Nanobody variants against a DUF5615 domain-containing protein

The target is a DUF5615 domain-containing protein from Haloferacales.

Target sequence: MFGEFTEDAELLAWCGEHGVALMTNNARDFEELHREIDHAGLLLYYDQNRPDEDPEGLARVVDEVFTQYGATDIENEVVDLDEWYDWLHG

Starting nanobody sequence: EVQLVESGGGVVQPGGSLRLSCAASGFSFILAWMYWYRQAAGIERELIARINPKGAADYVDSVKGRFTISRDNSENTMYLQMNSLRAEDTGLYYCAARFFDFHRGGTQEYWGQGTLVTVSS

Structure prediction before any mutation:
Amino acid sequence: MFGEFTEDAELLAWCGEHGVALMTNNARDFEELHREIDHAGLLLYYDQNRPDEDPEGLARVVDEVFTQYGATDIENEVVDLDEWYDWLHG
Amino acid sequence: EVQLVESGGGVVQPGGSLRLSCAASGFSFILAWMYWYRQAAGIERELIARINPKGAADYVDSVKGRFTISRDNSENTMYLQMNSLRAEDTGLYYCAARFFDFHRGGTQEYWGQGTLVTVSS
């Protein structure tokens, strides 16, 4: 009814304005926003416990993604961190 | 629309070589994990080689040293160079890609229709 941004929409837009990729485990909330809002990259992981269980492993994955890709490579794109995690640690 | 189109299959004698190609469209190729599978008659489809988005590859033992997977991200194309071919390499060769697909709600695997390789004397 009211035309206002959700917290997720405001966060994604802020990340895009500041050239910062957004890391989240909440793919469902960003499904439509990803296509509607220009952003600097959406880094998804499925296991919500992963930051607590293996923070150093997740950090290594994020570092690898930014070593492999420039900002324009991931602009408006979705990166599957779990696939990179499995590749690097498996 | 995601499309994966294999080409390069044919008939070759044992010891010969073939180069397969997989032209990809409808997704961000530079972010995708890419795979070659093969299926011989009466056998389940098997993974034979995979290549990560950066171009690092690994292989099942039966093709190691004979097959080389590669990718050209500027052409959205993956390749399989097959050398020292044997009769048991005969089968339908499939290209596959894995990437996040919001429409499906997660990482999905997409398949081509396959290209036939026949190794016979």
């Amino acid at each position: 009814m009211f035309g206002e941004f959700t917290e997720d929409a405001e966060l994604l837009a802020w990340c895009g304005e500041h050239g910062v990729a957004l890391m989240t485990n909440n793919a469902r909330d960003f499904e439509e926003l990803h296509r509607e809002i220009d952003h600097a990259g959406l880094l998804l992981y499925y296991d919500q416990n992963r930051p607590d269980e293996d923070p150093e492993g997740l950090a290594r994955v994020v570092d690898e993604v930014f070593t492999q890709y420039g900002a324009t490579d991931i602009e408006n794109e979705v990166v599957d961190l779990d696939e990179w995690y499995d590749w690097l640690h498996g | 629309e995601v499309q994966l189109v294999e080409s390069g299959g044919g008939v070759v004698q044992p010891g010969g070589s073939l180069r397969l190609s997989c032209a990809a469209s409808g997704f961000s190729f530079i972010l995708a994990w890419m795979y070659w599978y093969r299926q011989a008659a009466g056998i389940e489809r098997e993974l034979i080689a995979r290549i990560n988005p950066k171009g690092a590859a690994d292989y099942v033992d039966s093709v190691k040293g004979r097959f080389t997977i590669s990718r050209d991200n500027s052409e959205n194309t993956m390749y399989l160079q097959m050398n020292s071919l044997r009769a048991e390499d005969t089968g339908l060769y499939y290209c596959a890609a894995r990437f996040f697909d919001f429409h499906r709600g997660g990482t999905q695997e997409y398949w081509g229709q396959g290209t036939l390789v026949t190794v016979s004397s």

All structures and binding changes described here are computational predictions, not experimental observations.

The P53→N variant is predicted to bind less strongly than the starting design, which remains the incumbent. P53, in the binder's CDR2, rests against target W84, whereas the variant cannot be placed reliably. Proline may contribute both a nonpolar surface and a restraint on loop shape.

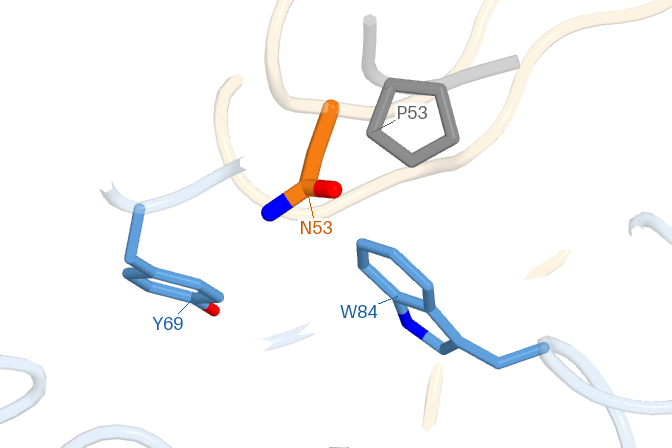
P53→N beside target Y69 and W84, with the old side chain in gray, the new in orange and target residues in blue. These views use one predicted model apiece and draw its polar contacts as dashes; the text counts only contacts that most of the models share.

When P53→I and H103→W are introduced, the modelled complex is weaker, and neither is kept. The proline that meets target W84 is replaced, as is a CDR3 histidine that only grazes target E31 and R35, and no dependable pose results. Isoleucine may be a poor substitute for proline despite being nonpolar, but the bulky tryptophan could also be responsible.

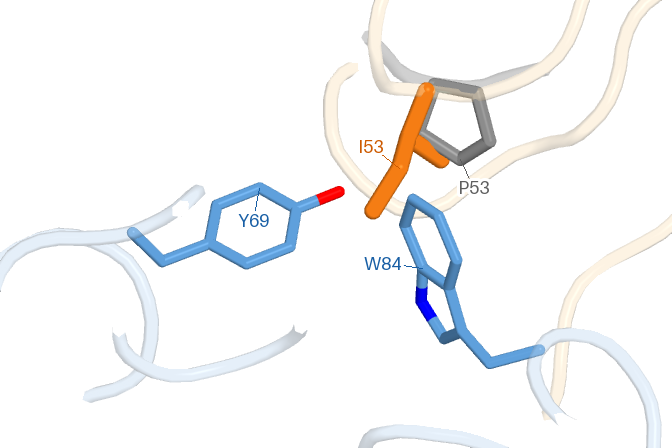
P53→I, overlaid on the incumbent's pose, with target Y69 and W84.

H103→G roughly matches the incumbent in predicted binding and is not adopted. Glycine retains a marginal contact with target E31 and loses that with target R35, suggesting that the histidine side chain contributes little at this stage.

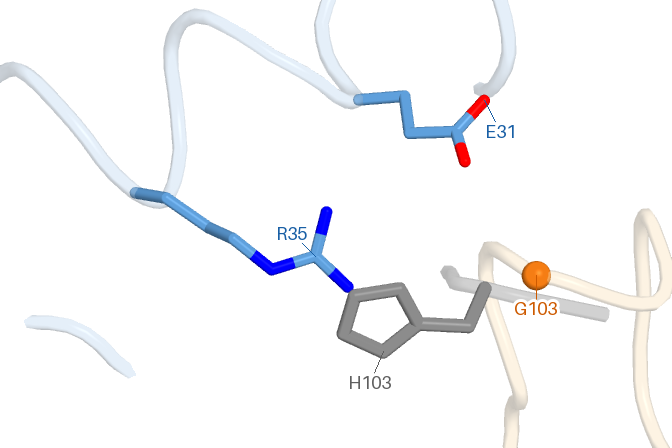
H103→G with target E31 and R35.

The variant carrying K54→I and F102→M is expected to bind about as strongly as the incumbent, which stays. In CDR2, isoleucine keeps the lysine's contact with target Q68 and adds target W84. In CDR3, F102 lies among target A27, F30, E31, H34, L42, L44 and V78, of which methionine reaches only H34 and V78. A gain may offset a loss, or both changes may be nearly neutral.

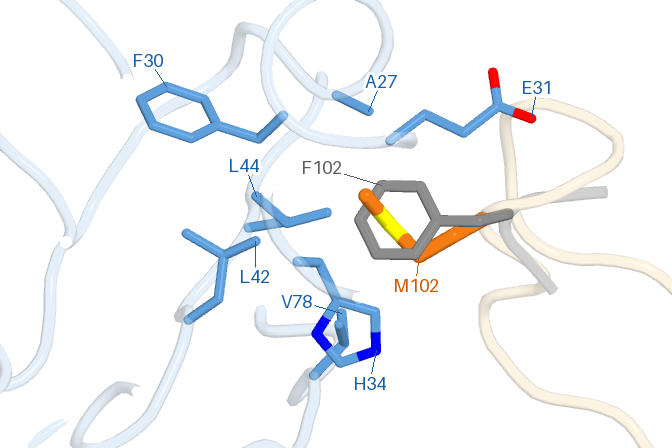
F102→M with target A27, F30, E31, H34, L42, L44 and V78.

With W33→M and D58→L, the computed complex is weaker, and both are set aside. W33, in CDR1, lies against target E83 and W84, while D58, in CDR2, only brushes target W87. The variant's placement is uncertain. Loss of the aromatic ring is a plausible cause, although the two changes are not separated.

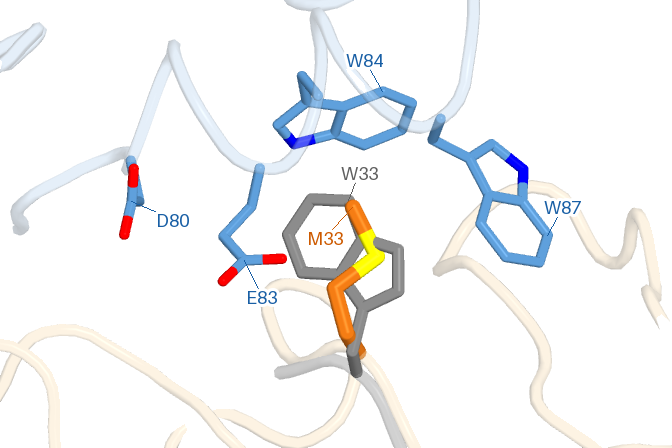
W33→M with target D80, E83, W84 and W87.

K54→Q is predicted to perform on a par with the incumbent, so lysine stays. Glutamine preserves the contact with target Q68 and adds target Y69. The positive charge thus appears dispensable, and the extra contact brings no evident benefit.

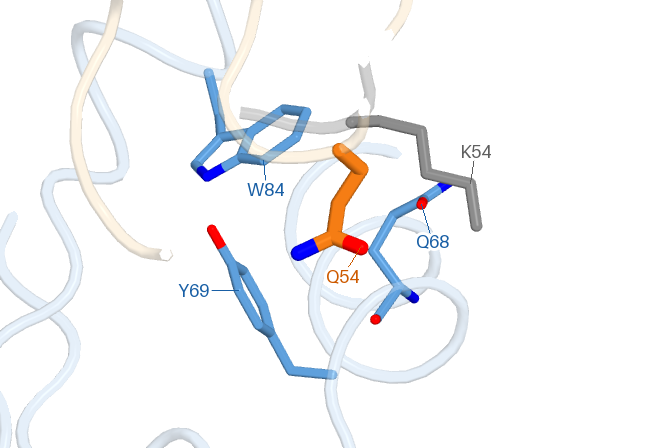
K54→Q with target Q68, Y69 and W84.

The H103→N variant is computed to bind about as well as the incumbent and is not retained. Asparagine turns a glancing contact with target R35 into a hydrogen bond, while binder F100 loses target A27. A hydrogen bond at the interface edge may be worth little because water competes for it.

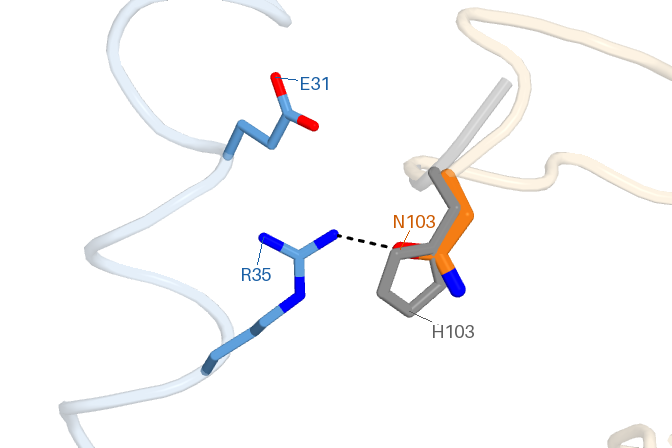
H103→N with target E31 and R35.

Introducing P53→W and K54→S weakens the predicted complex, leaving the incumbent in place. The original residues meet target W84 and Q68, respectively, and the variant has no trustworthy pose. Since other replacements of binder K54 are tolerated and every variant lacking P53 fares worse, the proline is the likelier source of the loss.

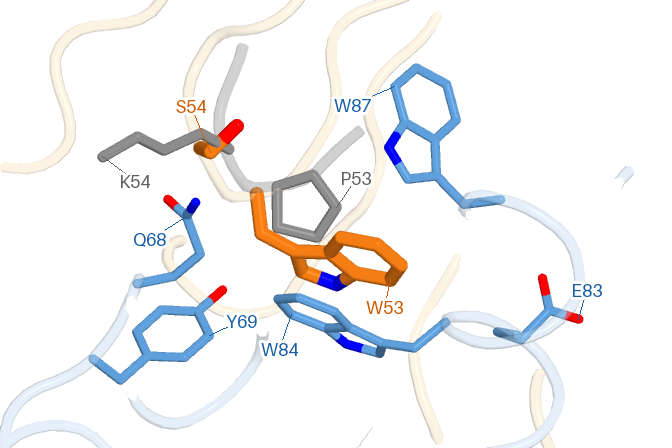
P53→W and K54→S with target Q68, Y69, E83, W84 and W87.

W33→F outperforms the incumbent in predicted binding and is carried forward. Phenylalanine keeps the tryptophan's contacts with target E83 and W84 and also reaches target W87, while binder R98 now packs against its salt-bridge partner, target E83. The smaller ring may settle more easily against this tryptophan-rich helix while still offering an aromatic face.

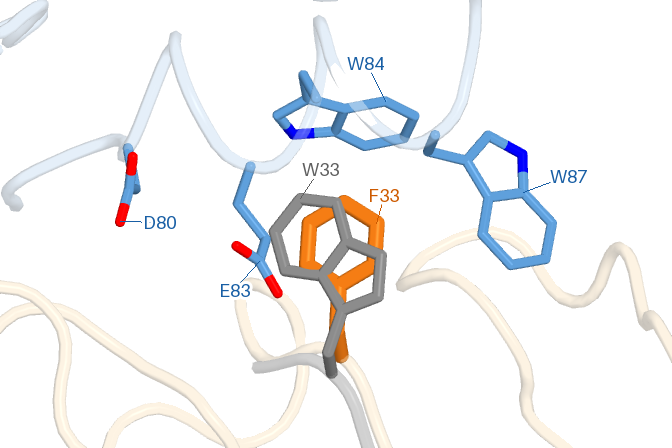
W33→F with target D80, E83, W84 and W87.

The F102→L variant is predicted to bind more strongly than the new incumbent and replaces it. Leucine touches the same target residues as the phenylalanine does in this background: A27, E31, H34, L44 and V78. Nearby, binder F100 exchanges target Y46 for Y45 and gains a backbone hydrogen bond to target D80, and binder H103 settles against target E31. A compact, branched side chain may let CDR3 seat better where the target's helix meets its strands.

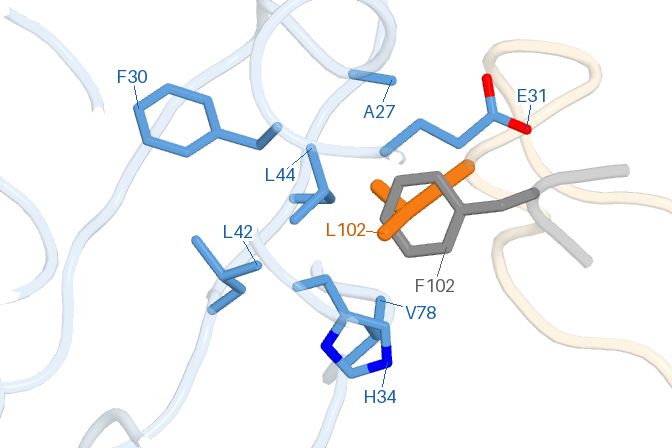
F102→L with target A27, F30, E31, H34, L42, L44 and V78.

When F99→N is introduced in CDR3, the modelled complex is weaker, so phenylalanine remains. Both residues only skim target D80, and direct contacts do not explain the result. Binder F100 regains target Y46 and binder T107 loses its packing against target D80, hinting that F99 supports the loop's conformation.

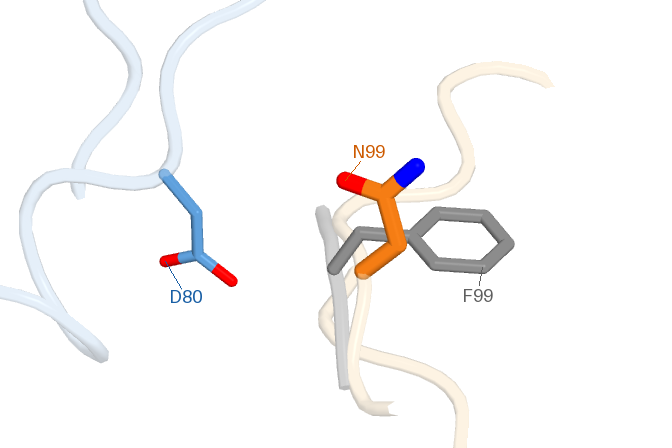
F99→N with target D80.

F100→Y falls far below the incumbent in predicted binding and is dropped. F100, in CDR3, lies against target A27, L44, Y45, V78 and D80. Tyrosine keeps A27, L44 and V78 and hydrogen-bonds to target Y46, but loses Y45 and D80, including the backbone hydrogen bond. Binder G105 also bonds to target Y46, while binder L102 loses target A27 and L44, and binder H103 loses target E31. Accommodating the hydroxyl seems to shift the loop at a cost that the new hydrogen bonds do not repay.

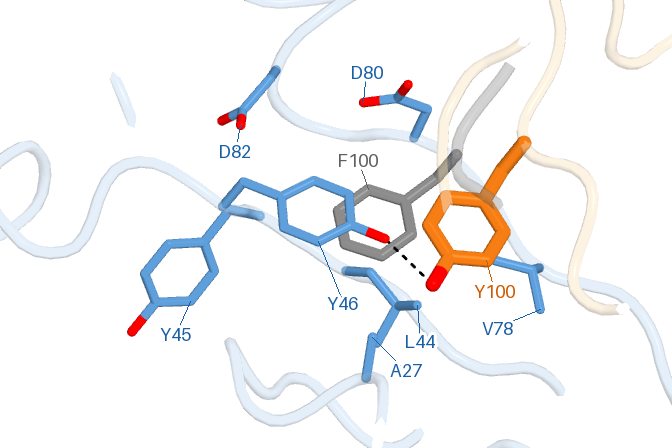
F100→Y with target A27, L44, Y45, Y46, V78, D80 and D82.

The variant with Y35→R and G106→M is expected to bind more strongly and becomes the incumbent. In CDR1, the tyrosine's hydrogen bond to target E83 gives way to a faint arginine contact. In CDR3, methionine lies against target Y46, which glycine scarcely reaches. Binder K54 also loses a contact with target Y69. Either the added nonpolar packing or a positive charge near the glutamate could help, and neither is tested alone.

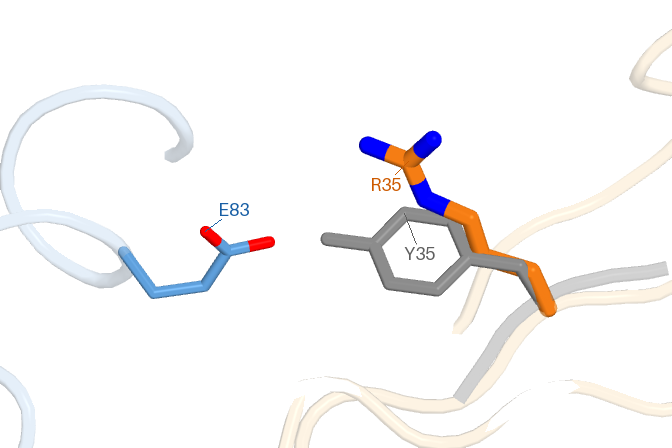
Y35→R with target E83.

With L31→V in CDR1, the computed complex is tighter, and the change is kept. Leucine contacts target Y69 and E77, whereas valine contacts target E77 and V78. Binder I30 gains target E77, binder R35 forms a salt bridge with target E83, and binder K54 regains target Y69 while losing a hydrogen bond to the backbone of target Q68. The shorter side chain may allow CDR1 to fit more closely along the target strand.

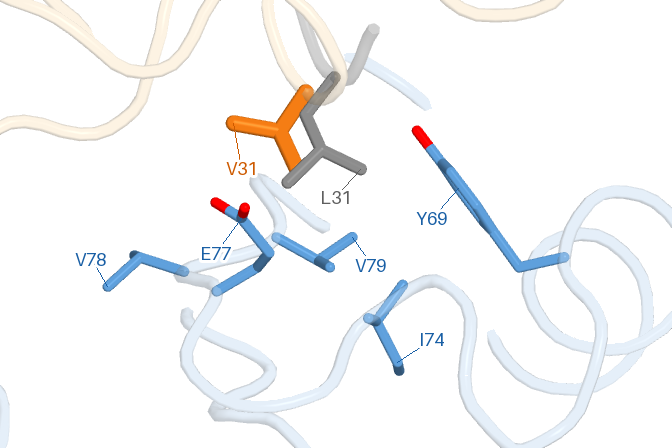
L31→V with target Y69, I74, E77, V78 and V79.

R50→W is about level with the incumbent in predicted binding and is not taken up. Either CDR2 side chain lies against target W87. Binder T107 shifts its packing from target D80 to E83, and binder R35 loses its salt bridge. Placing a second tryptophan against the target's offers no apparent net advantage.

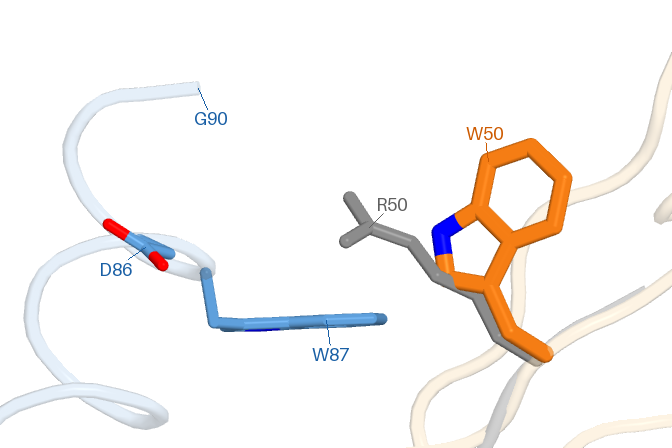
R50→W with target D86, W87 and G90.

The variant combining F33→Y and F100→R is predicted to bind far less strongly than the incumbent and is rejected. Binder F33 contacts target E83, W84 and W87, and binder F100 covers the patch around target L44 and V78, but no credible pose is available for their replacements. Burying arginine on that largely nonpolar patch is probably costly, though the added hydroxyl at position 33 may contribute.

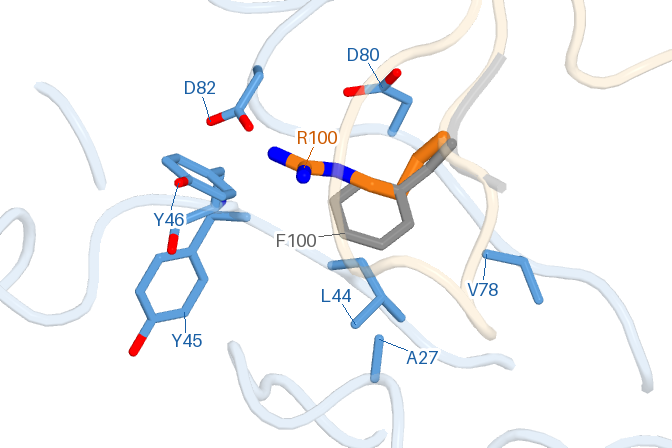
F100→R, overlaid on the incumbent's pose, with target A27, L44, Y45, Y46, V78, D80 and D82.

The best design overall carries L31→V, W33→F, Y35→R, F102→L and G106→M. It is predicted to bind far better than the starting design, and its interface is modelled with confidence.

Final sequence: EVQLVESGGGVVQPGGSLRLSCAASGFSFIVAFMRWYRQAAGIERELIARINPKGAADYVDSVKGRFTISRDNSENTMYLQMNSLRAEDTGLYYCAARFFDLHRGMTQEYWGQGTLVTVSS

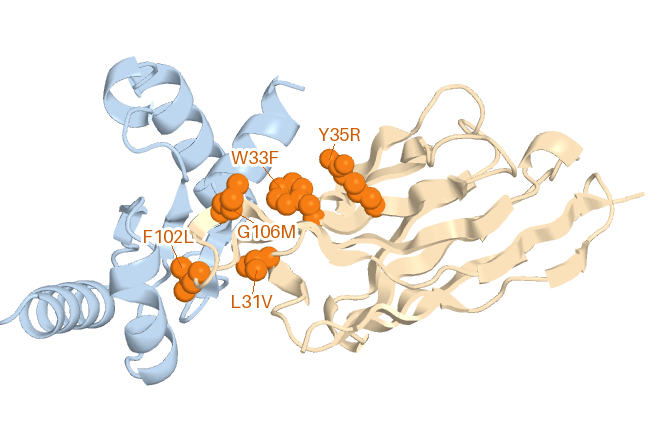
The final complex, with the target in pale blue, the binder in pale orange and side chains that differ from the start as orange spheres.

The predictions favor well-fitted nonpolar side chains on two target surfaces. The patch around target A27, L44 and V78 takes binder F100 and L102, with F100 also making a backbone hydrogen bond to target D80. The helix bearing target W84 and W87 takes binder F33 and P53. Smaller can be better, with valine preferred to leucine at binder position 31, phenylalanine to tryptophan at 33, and leucine to phenylalanine at 102.

Polar partners meet the target's acidic residues: binder R35 and R98 pair with E83, and binder S28, H103 and T107 hydrogen-bond to target E77, E31 and D80, respectively. Binder R35 and M106 are supported only as a pair, while positions 50, 54 and 103 tolerate the single changes tried. The predictions argue against replacing binder P53, exchanging F99 for asparagine and, most strongly, adding a hydroxyl, or probably a charge, at position 100.